The starting design is a 70-residue minibinder that lays a three-stranded sheet against its target, a PRC-barrel domain containing protein from Actinomycetes.

Target sequence: MGYRERRVEMIARAAAPYLEPGEQIRTGFMTVTGSGIITVPAETIVVTDRAVLVVGRDGAQRLPRDVRFGKPSGIYHKFELDRTYKVHRQWFKEVVAADEALGASSTDDGPAAGPAAGEH

Starting design: QSESYRRARERMERLFEAILSALRAAGLEVFASEQVDEVNGKYLFYAMVYYELPDGYDALILHLEVPKNQ

In silico complex, binder last:
Amino acid sequence: MGYRERRVEMIARAAAPYLEPGEQIRTGFMTVTGSGIITVPAETIVVTDRAVLVVGRDGAQRLPRDVRFGKPSGIYHKFELDRTYKVHRQWFKEVVAADEALGASSTDDGPAAGPAAGEH
Amino acid sequence: QSESYRRARERMERLFEAILSALRAAGLEVFASEQVDEVNGKYLFYAMVYYELPDGYDALILHLEVPKNQ
């Protein structure tokens, strides 16, 4: 199993205890804490067809699936859910995929000052 | 590339291999990747190391920034 497939498995394993019957994972990514040479994982964000799950050590929060994470750039990207989270650039493709999946279901998204500037 | 860039890359690679070796010697299943990007006028060396524990995955992210022109 390749590196990318192992990352997908890792996300799925984090989400599994908190999925509802028939709920499907769309994408996911790991957030981090710390700075400098070494950062360590914090929460795992799992985007499903129904919700955004924030999976931590002690359980998960289920948030509405209407959040856009914003177009990532640089080394770390910050976004707001129940609090501010930070994601390392290794996961930026998954962040983009989450917003694209939401945008594909809606074309009238005007208020997000996101990476969709080239789209409308 | 500067001598500082080359030394930093070599140190990062040695650290990465040492970490993989230590985790595997402890009997852990490890998957990892390393990458070099150019971000904000710097070279960014980073390695993503994931290892499987009985109750889930854990991770370590190493990274080092080197100015392009030293």

All structures and binding outcomes described here come from prediction, and none has been measured.

The binder's third strand pairs with the target backbone, with I61 hydrogen bonding to target T39 and H63 to target I37. On one side of the sheet, binder F31, Y50 and Y57 meet the helical target residues Y3, R6, R7, M10 and R13, and binder E52 forms a salt bridge with R13. On the other, binder D37, V39, L44 and Y46 cover a patch made of target G74, I75, H88, R89 and Q90.

## Variant 1: H63N

With H63N, in the binder's third strand, the modelled interface improves. Both residues pair with the backbone of target I37 and hydrogen bond to that of G36. Histidine also packs against and hydrogen bonds to target Y76, whereas asparagine rests on I37 and hydrogen bonds to H88. The smaller amide may fit this polar site more comfortably. This variant becomes the running best.

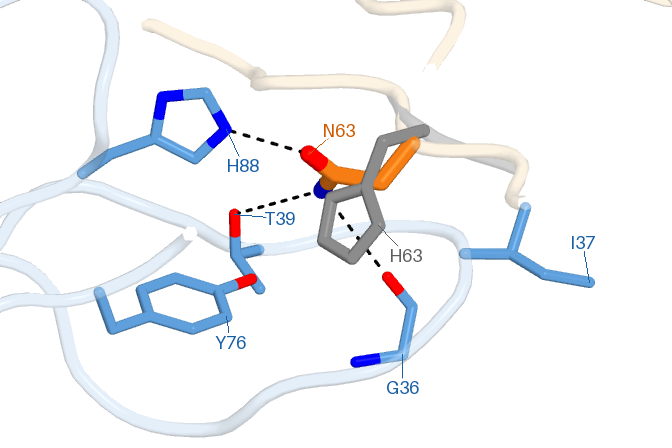
H63N with target G36, I37, T39, Y76 and H88, showing the old side chain in gray, the new one in orange and target residues in blue. These views use one predicted model apiece and draw its polar contacts as dashes; the discussion ignores those that don't recur across predictions.

## Variant 2: E52K

The second-strand charge reversal E52K is predicted to be neutral. In the model of the running best, the glutamate has no stable target partner, while the lysine lies near the like charge of target R13. A flexible side chain may soften that repulsion. The running best keeps E52.

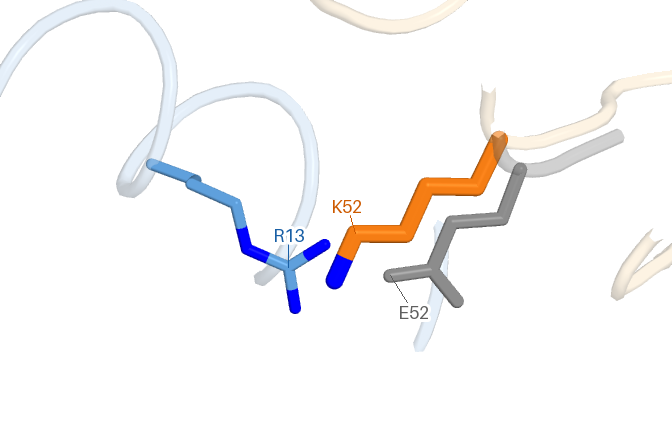
E52K beside target R13.

## Variant 3: M48P

Placing proline in the second strand through M48P is expected to enhance affinity. Methionine lies against target Y3 and Q90, and proline retains only Q90. The contacts do not explain the gain, and proline, which lacks a backbone NH, is usually awkward in a strand. M48P is carried forward.

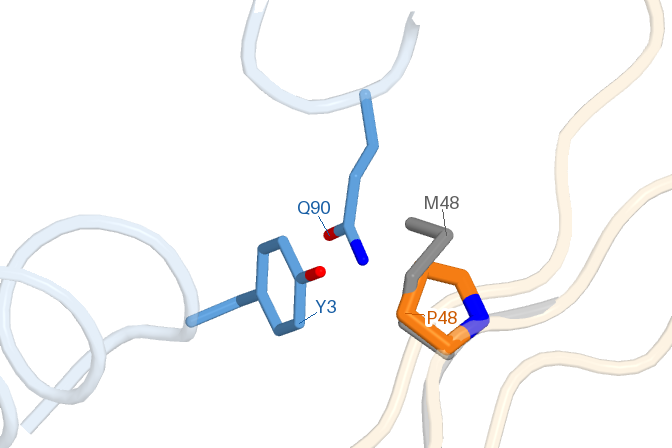
M48P with target Y3 and Q90.

## Variant 4: E52S

Predicted binding is about the same with E52S. The glutamate does form a salt bridge with target R13 in the current running best, and the short serine makes no lasting contact in its place. Taken with the lysine result, this suggests that the charge at binder position 52 contributes little. The mutation is not kept.

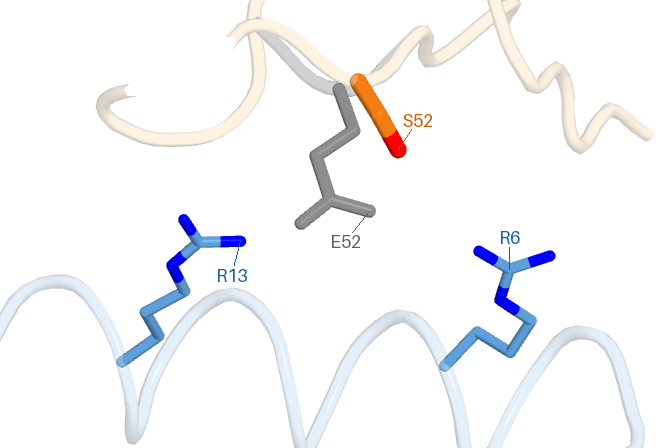
E52S with target R6 and R13.

## Variant 5: L44I

L44I, in the second strand, leaves the modelled interface essentially unchanged. Leucine and isoleucine both sit against target I75, so this hydrophobic contact appears to accept either branching pattern. L44 stays in the running best.

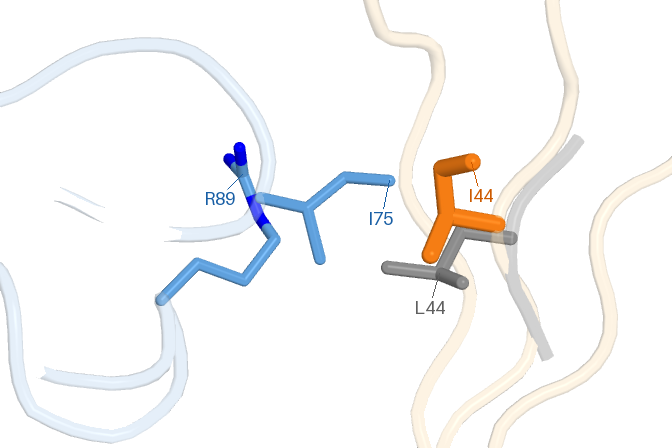
L44I with target I75 and R89.

## Variant 6: Y46E

The variant carrying Y46E, also in the second strand, is predicted to bind far worse. Tyrosine packs against target H88 and Q90. Glutamate keeps H88 but trades Q90 for R89, with which it forms a salt bridge. Meanwhile binder D37 loses its packing against R89, and binder N63 exchanges its hydrogen bond to target G36 for one to Y76.

The likely reading is that an ion pair cannot replace the broad aromatic surface covering this patch. Y46 is retained.

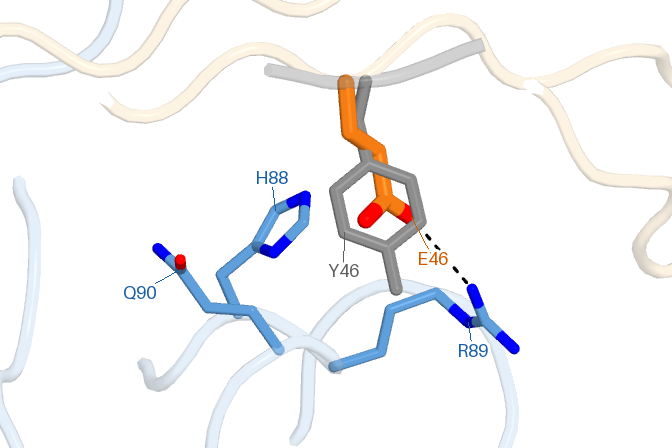
Y46E with target H88, R89 and Q90.

## Variant 7: F31E

F31E, in the first strand, is predicted to be deleterious. Phenylalanine spans target Y3, R6 and R7, while glutamate offers only a salt bridge to R6. New packing appears elsewhere, including binder L15 against target I37, but the binder loses the hydrogen bond from Y50 to target Q90, the salt bridge from E52 to R13 and the contact of A59 with P41.

Despite its positive charge, this helical face seems better served here by a ring that can lie against tyrosine and the long arginine side chains. The mutation is dropped.

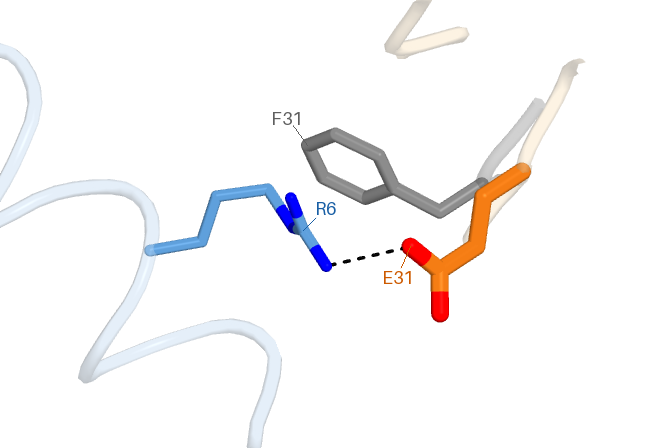
F31E beside target R6, with the old binder superimposed on the new pose.

## Variant 8: V39D

The first-strand mutation V39D is expected to leave affinity about where it is. Valine contacts target G74 and R89, and aspartate engages the same residues through a hydrogen bond to the G74 backbone and a salt bridge with R89. Contacts also shift around binder L44, Y57 and N63. The new polar bonds may only repay the lost packing and the cost of stripping water from a carboxylate. V39 remains.

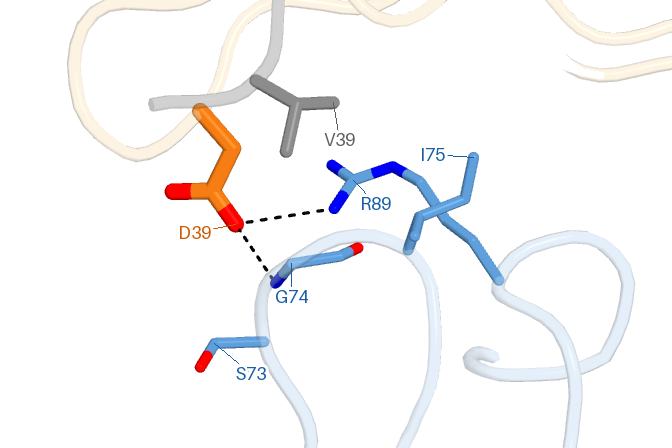
V39D with target S73, G74, I75 and R89.

## Variant 9: L15M and I61T

When L15M in the binder's helix is combined with I61T in its third strand, predicted binding is stronger. Methionine reaches target I37, where leucine has no consistent contact. Threonine preserves the backbone pairing with target T39 and the packing against H88, and adds a hydrogen bond to Q90. Binder Y50 also comes to rest against target W91.

Threonine has the strand-friendly branching of isoleucine together with a hydroxyl, which plausibly suits these polar neighbours. Either mutation could account for the gain, however, and both enter the running best.

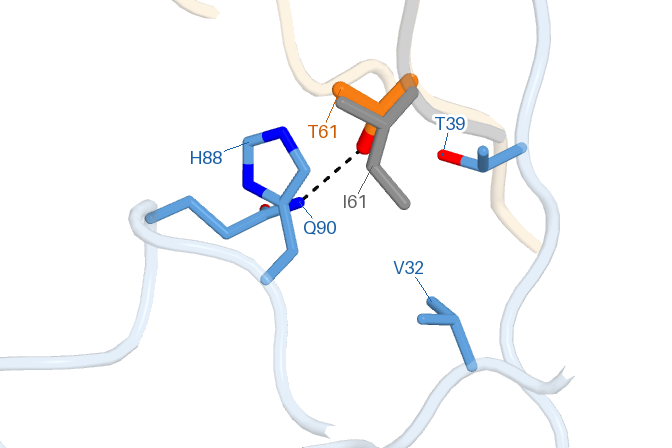
I61T with target V32, T39, H88 and Q90.

## Variant 10: E29D

Shortening an acidic loop residue with E29D is predicted to be neutral. Both side chains form a salt bridge with target R6, whose reach probably absorbs the difference in length. The running best is unchanged.

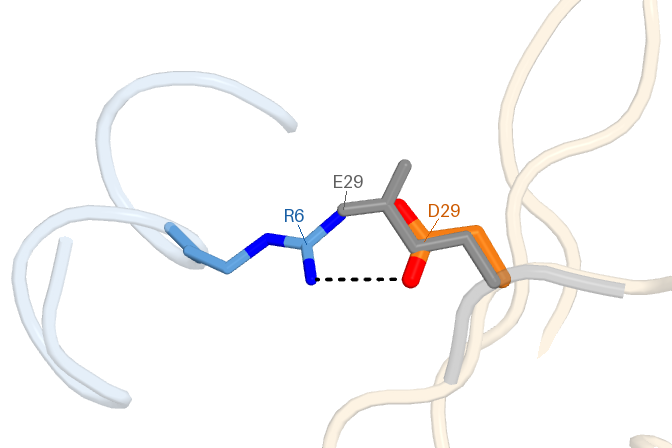
E29D beside target R6.

## Variant 11: R24K

R24K, in the binder's helix, makes no appreciable difference to predicted binding. Neither residue holds a contact with the target. The salt bridge between binder E29 and target R6 disappears in this model, which hints that it is dispensable. R24 is kept.

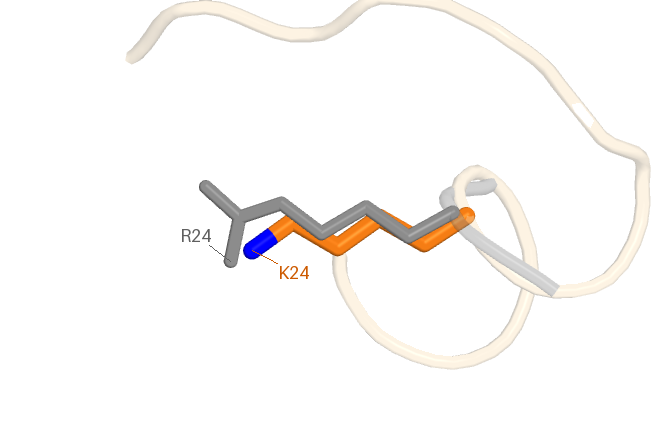
R24K, with no target residue near enough to be drawn.

## Variant 12: A59G

The modelled interface improves with A59G in the third strand. Alanine presses against target P41, while glycine only grazes V40 and P41. Across the sheet, binder F31 gains target M10 and binder P48 gains target Y3. Binder Y50 gives up packing against target Y3, R7 and W91, and hydrogen bonds to W91 instead.

Removing the methyl group may let the sheet settle differently on the target, since the new contacts arise mainly away from the mutation. A59G joins the running best.

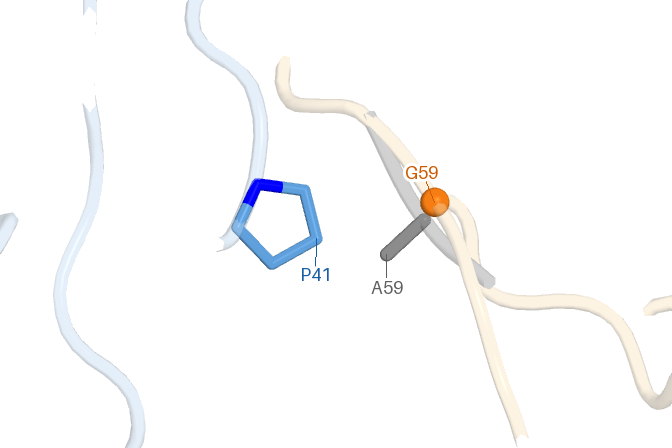
A59G beside target P41.

## Variant 13: R11Q and D55E

Together, R11Q in the helix and D55E in a loop are predicted to be neutral. Binder R11 only brushes target I37, as D55 does target R13, and neither replacement keeps a stable contact. Binder E52 gains packing against R13 without evident benefit. Both positions look peripheral, and neither mutation is adopted.

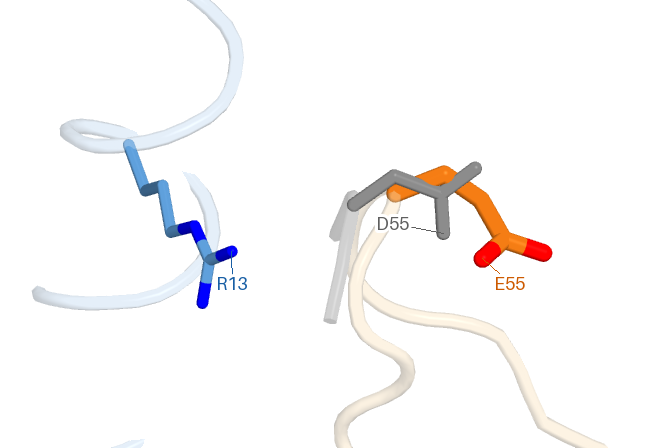
D55E beside target R13.

## Variant 14: E38D

With E38D in the first strand, the design is predicted to bind about equally well. Either acid makes only glancing contact with target R89, so its length probably matters little. Binder E52 again picks up packing against target R13. E38 stays.

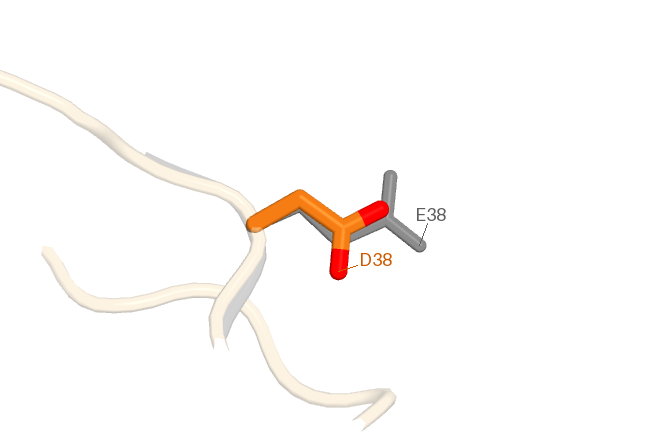
E38D, with no target residue within drawing distance.

## Variant 15: E29D

E29D, now tried on a running best that includes A59G, again has no real effect on predicted binding. The salt bridge to target R6 persists with either acid, supporting the view that this loop position tolerates both lengths. The mutation is not carried forward.

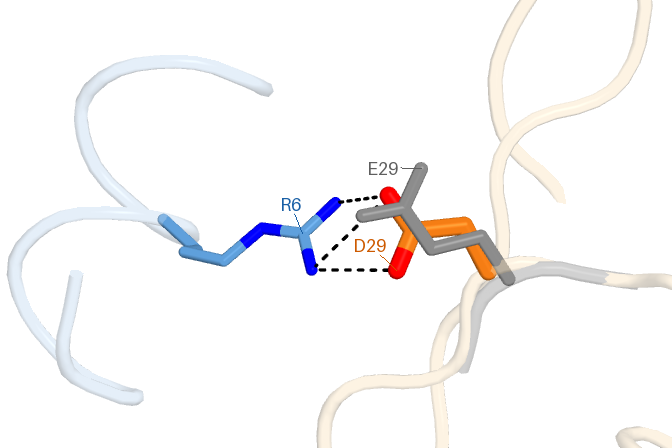
E29D and target R6.

## Variant 16: T61A and N63D

Pairing T61A with N63D in the third strand is expected to reduce affinity. Alanine keeps the backbone bond to target T39 but loses threonine's packing against H88 and hydrogen bond to Q90. Aspartate preserves asparagine's bonds to target I37 and H88, and binder L62 gains a contact with target I38.

The lost contacts point toward position 61, but a new charge at position 63 could also carry a cost, and the two effects cannot be separated. T61 and N63 both remain.

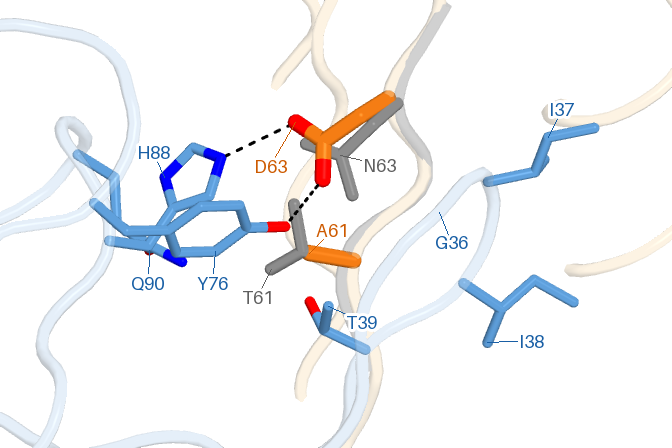
T61A and N63D with target G36, I37, I38, T39, Y76, H88 and Q90.

## Variant 17: G56L

The modelled interface holds steady with G56L, at the start of the third strand. Glycine skims target R13, and the much larger leucine only skims target R13 and R57. The added hydrophobic bulk apparently finds no pocket to fill, and the running best keeps G56.

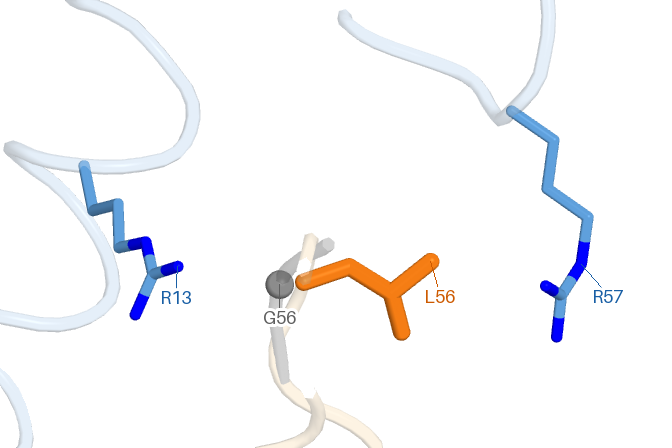
G56L with target R13 and R57.

## The final design and what the target favors

The best design overall carries L15M, M48P, A59G, I61T and H63N. It is predicted to bind far better than the starting design, and its interface is modelled with confidence.

Final design: QSESYRRARERMERMFEAILSALRAAGLEVFASEQVDEVNGKYLFYAPVYYELPDGYDGLTLNLEVPKNQ

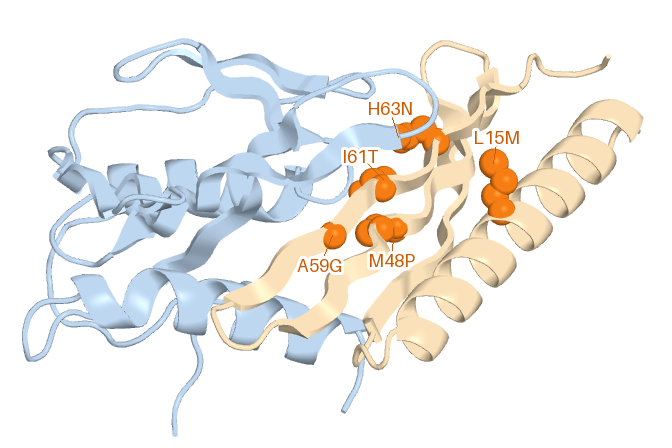
The final complex, with the target in pale blue, the binder in pale orange and the side chains that differ from the start as orange spheres.

The predictions favor a binder strand that pairs with the backbone of target I37 and T39 and carries compact, uncharged polar side chains: T61 reaching target H88 and Q90, and N63 reaching H88. Binder M15 adds hydrophobic cover for target I37, though its benefit is only seen together with T61. Proline at binder position 48 and glycine at 59 are favored over the larger starting residues, possibly for reasons of fit specific to this sheet.

Aromatic packing appears to carry much of the remaining interface. Binder Y46 covers target H88 and Q90, and binder F31 covers target Y3, R6, R7 and M10. Binder Y50 and Y57 also meet M10, and binder D37 pairs with target R89, but no variant tests these positions. There is more latitude at binder positions 29, 39, 44 and 52, and the changes at 11, 24, 38, 55 and 56 bring no predicted gain.

The predictions argue against combining alanine at binder position 61 with an acid at 63. Above all, they argue against exchanging the rings at 31 and especially 46 for glutamate, even though the target's arginines offer a salt bridge at each site.